Mutations in a minibinder designed against an actinomycete cupin domain protein

The starting design was a 75-residue minibinder that rested three of its strands against strands and loops of its target, an (S)-ureidoglycine aminohydrolase cupin domain-containing protein from Actinomycetes. All structures and outcomes were computed, and none was measured in a laboratory.

Target sequence: MNEPELAAQRLLAQDAATVPVEHTPVDARDVVEGHPTQGAQTLHVQDVVEVGVWEITSGVVEDIETEEAFVVLSGRGRIEFADGSSLALHAGTVVRLQAGDRTRWTVYETLRKLYVLLPDSAKEVTS

Starting design: ESPLELLKKSVIRKSELDYVVREFREYDPNVRVKSVRIYRDKDGNLMVLVRLLVRDKDGEWHQEVFVLRYIPDNQ

Structure prediction before any mutation:
């Protein structure tokens, strides 16, 4: 196998910002305002680690998070946490979420993130 | 058989997976389904990863991940 073929096997996406993502409505039980739609496209899975792209349209939604790190690729929004703190989201914002974080996302412009789902940092993963 | 017991097996069929996801989403307030990913591993095996949040007796949410061989249809 030549060098270009080996590089292609390592490539997950040419541009995470343009990976196609199919949307469905956010579950009504999680919607606070608007009619947001969302979707994710998995790029890689190994063991319990997942790399992918997630996208959500404008609206206000609530969620309970997994172990995750992400970078915002495009869009604007804000995350509020149960402790009252909040973070503004824009392209380049990098966030670490812990499993069990209760969040409210306010999305002003369709927001896309590249995410990495992580193992539980406090416990051994058994499955 | 319970949804959790089905996820603990080594293999799951599409009908069983659909049942598990529906049961957690519709009827179990202590479980949230965060992702269900069907993929092929490096050996070509069809697999599914199910990532849950499960609430314990103290009300704390914990991540649980299940990886199984996936049978997409019995027909």
């Amino acid at each position: 196998m030549n060098e270009p073929e080996l590089a292609a096997q390592r490539l997950l996406a040419q541009d995470a910002a343009t990976v196609p993502v199919e949307h469905t409505p956010v579950d009504a039980r999680d919607v606070v305002e608007g009619h947001p739609t969302q979707g994710a496209q998995t790029l890689h899975v190994q063991d319990v680690v997942e790399v992918g792209v997630w996208e959500i349209t404008s609206g206000v939604v609530e969620d309970i998070e997994t172990e995750e790190a992400f970078v915002v690729l495009s869009g604007r929004g804000r995350i509020e946490f149960a402790d009252g703190s909040s973070l503004a989201l824009h392209a380049g914002t990098v966030v670490r979420l812990q499993a069990g974080d209760r969040t409210r996302w306010t999305v002003y412009e369709t927001l896309r993130k590249l995410y990495v789902l992580l193992p539980d940092s406090a416990k051994e993963v058994t499955s | 058989e319970s949804p959790l017991e089905l996820l603990k097996k080594s293999v799951i069929r599409k009908s069983e997976l659909d049942y598990v996801v529906r049961e957690f989403r519709e009827y179990d307030p202590n479980v949230r389904v965060k992702s269900v990913r069907i993929y092929r591993d490096k050996d070509g095996n069809l697999m599914v990863l199910v990532r849950l949040l499960v609430r314990d007796k103290d009300g704390e949410w914990h991540q649980e991940v299940f990886v199984l061989r996936y049978i997409p249809d019995n027909q």

On the binder's second strand, Arg32 formed salt bridges with target Asp30 and Asp63, Lys34 with target Asp63, and Arg37 with target Glu50. On the third, Arg51 hydrogen-bonded to the backbone of target Val48, and Leu53 lay against target Ile64, Glu65 and Thr66. On the fourth, Gln63 hydrogen-bonded to the target backbone, while Trp61 and Val65 touched target Ile64 and Val48, respectively. Residues below are the binder's unless assigned to the target.

In the first trial, incorporating p.Lys34Arg/p.Leu53Phe was predicted to reduce affinity greatly. Lys34 and Leu53 had both leaned on target Thr66, and the variant could not be placed reliably. Two larger side chains may have crowded this patch, although their effects were not separable. The starting design was kept.

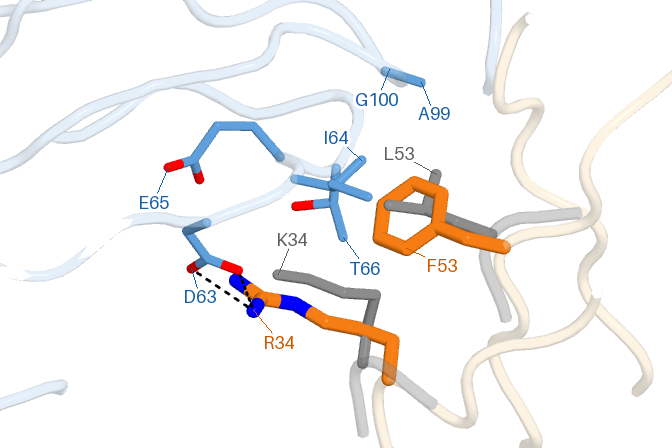
The p.Lys34Arg/p.Leu53Phe sites, with old side chains in gray, new ones in orange, and target residues including Asp63, Ile64 and Thr66 in blue. Dashes in these pictures mark polar contacts in a single prediction; some don't hold up in repeat predictions, and the text doesn't count them.

Swapping in p.Arg51Gly/p.Leu53Glu left a much weaker predicted binder, with no dependable pose. Glycine removed the side chain that had reached target Val48, Thr66 and Leu117, while glutamate brought negative charge to an already acidic surface. Either could have been responsible.

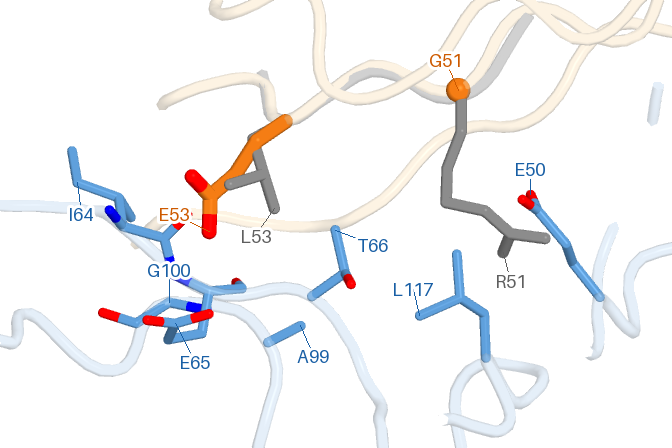
The p.Arg51Gly/p.Leu53Glu variant laid onto the earlier pose, near target Glu50, Ile64, Thr66 and Leu117.

With p.Arg25Asn/p.Lys34Met, the binder was predicted to grip the target less well. Position 25, in the second helix, made no lasting contact before or after. Met34 still touched target Thr66 but lacked lysine's salt bridge to target Asp63 and hydrogen bond to the target Ile64 backbone, suggesting that the charged tip mattered. Elsewhere, Arg32 lost its salt bridge to target Asp30, and Tyr39 gained a hydrogen bond to the target Asp47 backbone.

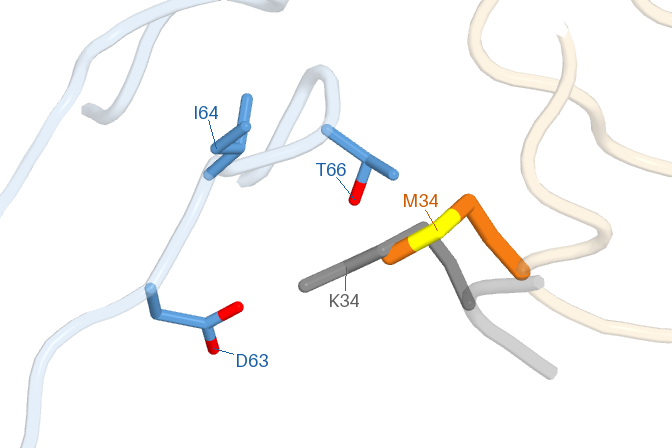
The p.Lys34Met site with target Asp63, Ile64 and Thr66.

For p.Leu53Asp/p.His62Arg, computed binding worsened sharply, and the complex was too uncertain to interpret. His62, on the fourth strand, had only grazed target Lys123, so replacing the well-packed leucine with a short, charged aspartate seemed the likelier cause.

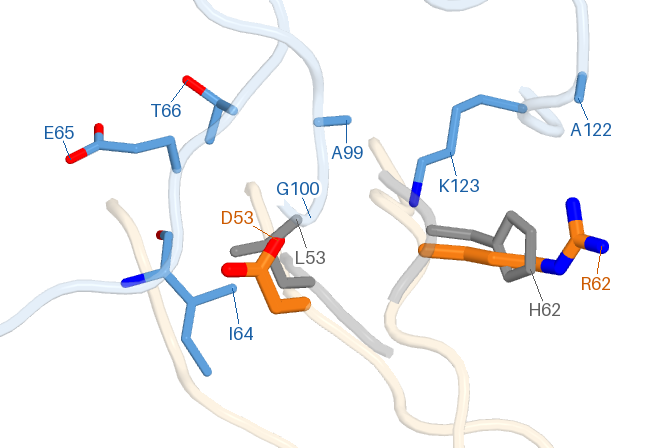
The p.Leu53Asp/p.His62Arg sites with target Ile64, Glu65, Thr66 and Lys123.

Incorporating p.Tyr39Val/p.Leu49Asn boosted predicted affinity. On the second strand, the smaller Val39 preserved tyrosine's contact with target Val45. On the third, Leu49 had merely brushed target Val45 and Asp47, whereas Asn49 settled against the former and hydrogen-bonded to the backbone of the latter. That bond, which a leucine side chain cannot make, plausibly contributed, though neither mutation was tested alone. Both were carried forward in the best design so far.

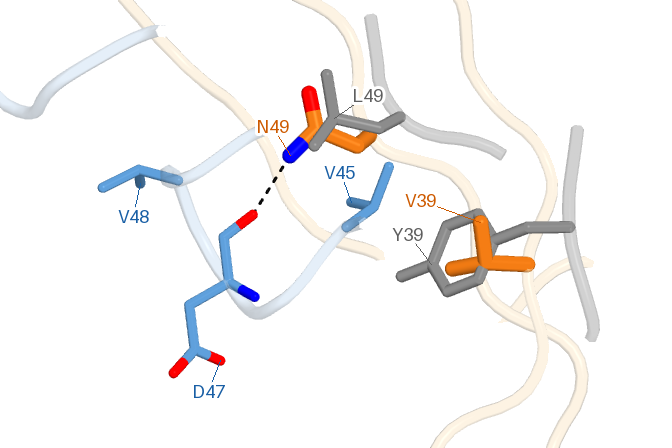
The p.Tyr39Val/p.Leu49Asn sites with target Val45, Asp47 and Val48.

Swapping in p.Arg32Ala/p.Ser35Asn gave a weaker predicted binder than the new best design. Alanine gave up arginine's salt bridges and its contact with target Ile64, probably because it was too short to reach. Position 35, on the same strand, remained peripheral: serine had skimmed target Glu50, and asparagine skimmed target Leu117 as well.

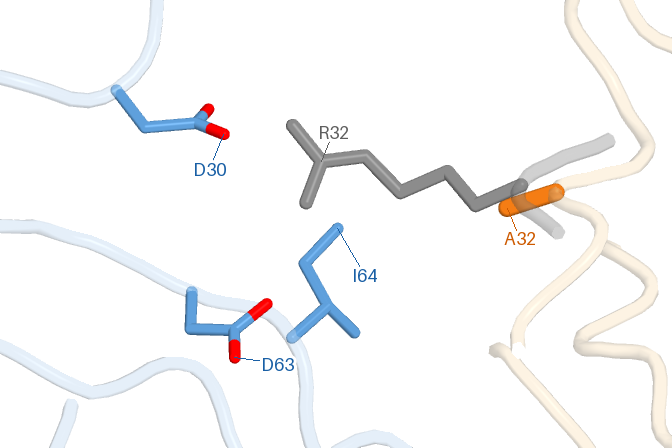
The p.Arg32Ala site with target Asp30, Asp63 and Ile64.

With p.Lys34Gly/p.Asn49Asp, the modelled grip was far worse, and no trustworthy pose emerged. Glycine removed the positive charge paired with target Asp63 and may have loosened the strand. Aspartate put a negative charge near target Asp47, where repulsion was plausible.

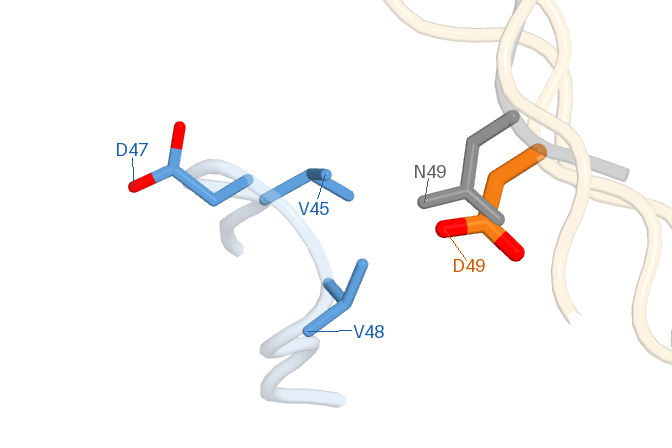
The p.Asn49Asp site with target Val45, Asp47 and Val48.

For p.Arg32Val/p.Arg37Lys, predicted binding worsened. Val32, like alanine, made no persistent contact. Lys37 kept the hydrogen bond to target Thr42 and still lay against target Glu50, but lost the salt bridge to it and the contact with target Val45. Losses at either position could have explained the decline.

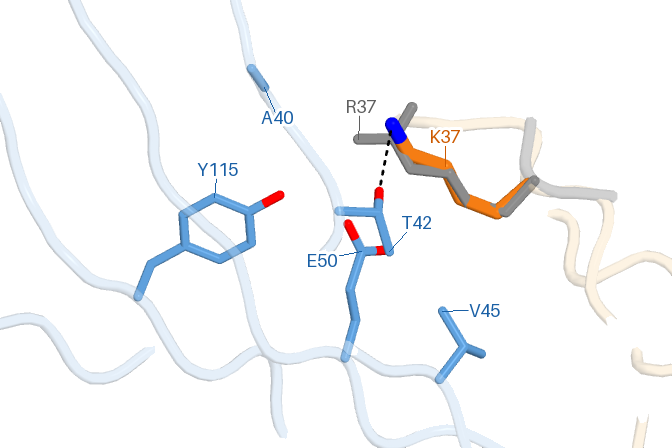
The p.Arg37Lys site with target Thr42, Val45 and Glu50.

Incorporating p.Arg37His/p.Arg51Phe reduced computed affinity by a wide margin. His37 hydrogen-bonded to target Thr42 and Glu50 without forming a salt bridge. Phe51 rested on target Val48 and Leu117 but lost arginine's hydrogen bond to the backbone and its contact with target Thr66. Gln63 newly touched target Asp120. Removing two positive charges facing an acidic surface may have added to the cost.

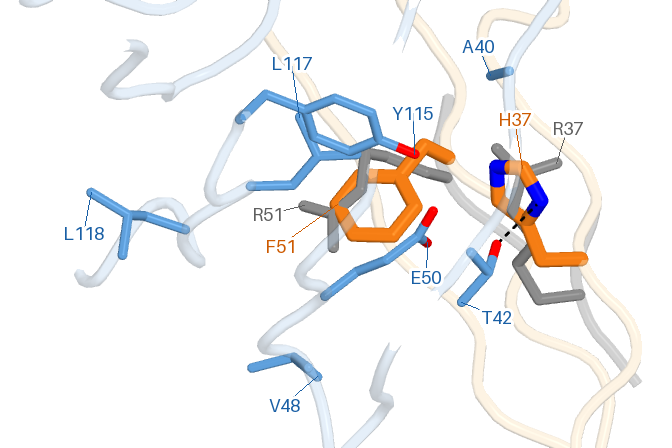
The p.Arg37His/p.Arg51Phe sites with target Thr42, Val48, Glu50 and Leu117.

Swapping in p.Ser2Asp/p.Arg32Lys left a binder predicted to be about equally good, and the pair was not adopted. Position 2, in a loop, had no regular contact in either form. Lys32 lost both salt bridges yet stayed against target Ile64, and Arg51 gained a hydrogen bond to the target Leu118 backbone. Beside the alanine and valine results, this suggested that a long, basic side chain mattered more at position 32 than the salt bridges themselves.

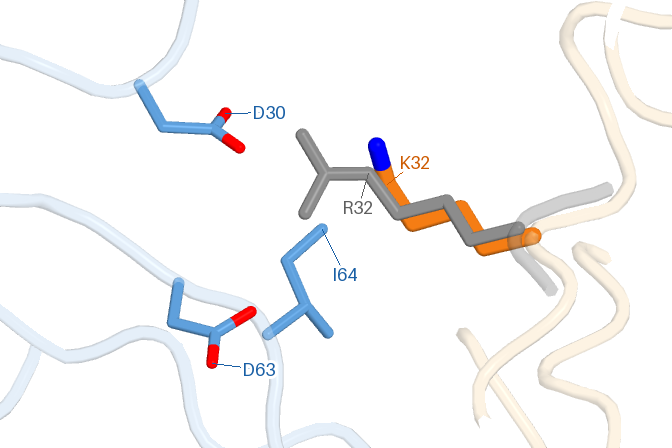
The p.Arg32Lys site with target Asp30, Asp63 and Ile64.

With p.Arg32Val/p.Leu53Glu, the binder was expected to grip far worse and could not be positioned with confidence. Both original residues had touched target Ile64, and both replacements had appeared in earlier unfavorable pairs. Lost packing and an acid near target Glu65 were reasonable explanations.

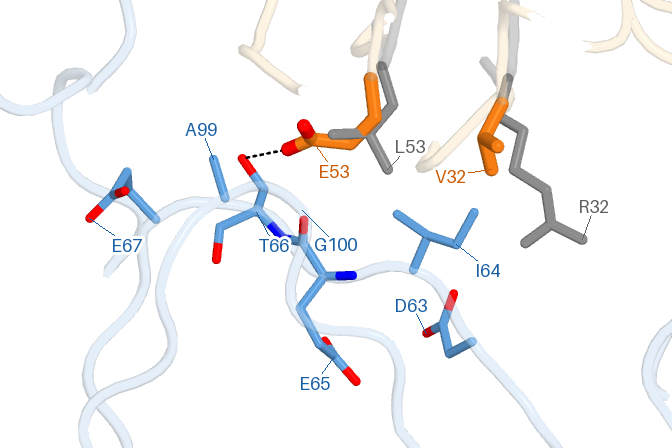
The p.Arg32Val/p.Leu53Glu sites with target Asp63, Ile64, Glu65 and Thr66.

For p.Arg51Met/p.Leu53Phe, modelled binding worsened greatly, again without a reliable arrangement. Methionine lacks arginine's charge and hydrogen-bond donors. Phenylalanine had now featured in two large declines, hinting that hydrophobicity at position 53 was insufficient without a suitable size and shape.

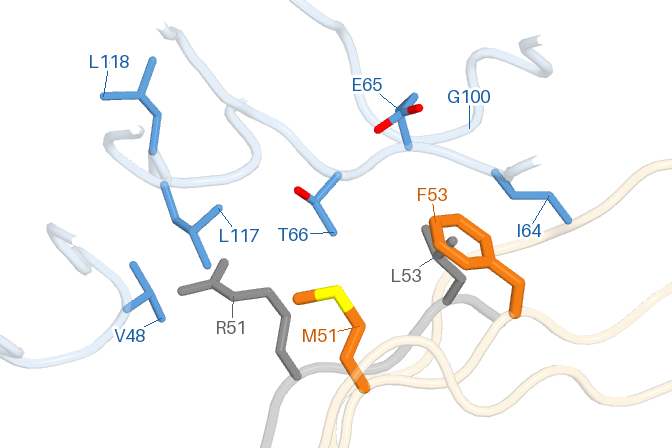
The p.Arg51Met/p.Leu53Phe sites with target Val48, Ile64, Thr66 and Leu117.

Incorporating p.Asn49Leu/p.Gln63Ser lowered predicted affinity. Restoring leucine removed the hydrogen bond to target Asp47 and left only glancing contacts. Ser63 hydrogen-bonded to target Asp120, in place of glutamine's bonds to the backbone of target Glu67 and Leu118. The new bonding apparently did not offset the combined losses.

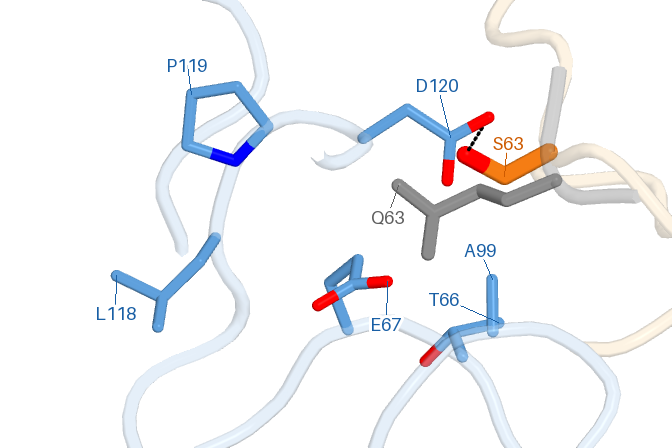
The p.Gln63Ser site with target Glu67, Leu118 and Asp120.

Swapping in p.Arg37His/p.Arg51Leu produced a weaker predicted binder. His37 offered target Glu50 a hydrogen bond instead of a salt bridge, and Val39 lost touch with target Val45. Leu51 could not hydrogen-bond to target Val48 but stayed against target Thr66 and Leu117. The decline was milder than when His37 accompanied Phe51, suggesting that an aliphatic chain mimicked arginine's stem better than a ring did.

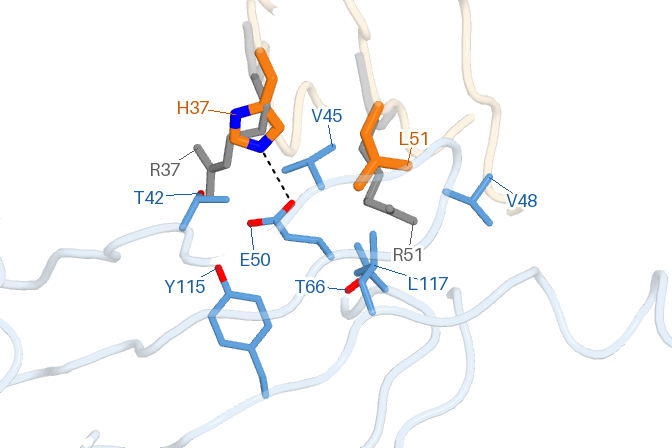
The p.Arg37His/p.Arg51Leu sites with target Thr42, Glu50, Thr66 and Leu117.

With p.Arg37Thr/p.Glu64Arg, the binder was predicted to grip the target better. Thr37 lay against target Thr42 and Glu50 and hydrogen-bonded to the latter. Although its salt bridge with Arg37 was gone, target Glu50 gained one with Arg51 and a hydrogen bond with Asn49. Arg51 also bonded to the target Leu118 backbone, while Asn49 lost contact with target Val45. The compact threonine may have made room for its neighbors to reach the glutamate. Position 64, on the fourth strand, had no stable contact before or after, but its charge reversal could have helped at a distance. This variant became the best design so far.

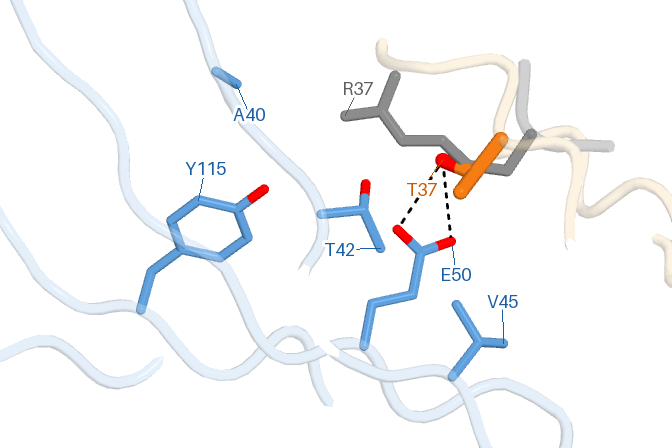
The p.Arg37Thr site with target Thr42, Val45 and Glu50.

For p.Thr37Ser/p.Glu60Thr, predicted binding worsened. Position 60, on the fourth strand, did not consistently engage the target in either form. Ser37 retained the hydrogen bond to target Glu50 but lost threonine's packing, and Asn49 and Arg51 both lost their bonds to that glutamate. Threonine's methyl group may therefore have helped organize the network.

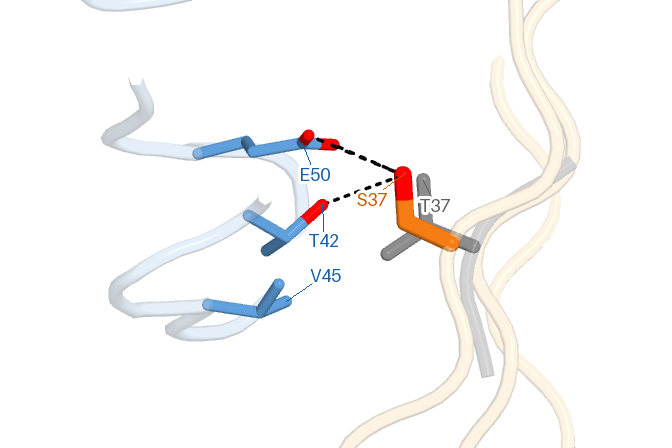
The p.Thr37Ser site with target Thr42, Val45 and Glu50.

The best design overall carried p.Arg37Thr/p.Tyr39Val/p.Leu49Asn/p.Glu64Arg. It was predicted to bind far better than the starting design, with a confidently modelled interface.

Final design: ESPLELLKKSVIRKSELDYVVREFREYDPNVRVKSVTIVRDKDGNLMVNVRLLVRDKDGEWHQRVFVLRYIPDNQ

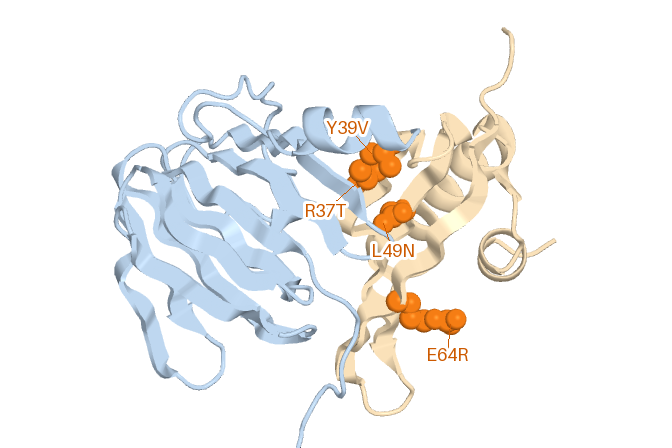
The final complex, with the target in pale blue, the binder in pale orange, and side chains differing from the start as orange spheres.

Because mutations came in pairs, preferences at single positions remained inferences. Around target Glu50, the predictions favored a polar network of threonine at 37, asparagine at 49 and arginine at 51, the last two also bonding to the target backbone, as did glutamine at 63. Along target Asp63 to Thr66, they favored a long, basic residue at 32, lysine at 34 and leucine at 53. Valine sufficed at 39, while Trp61 and Val65 supplied hydrophobic contacts but were never varied. The predictions argued against acids at 49 or 53, phenylalanine at 53, short side chains at 32, serine in place of threonine at 37, and removing the positive charge at 34 or 51.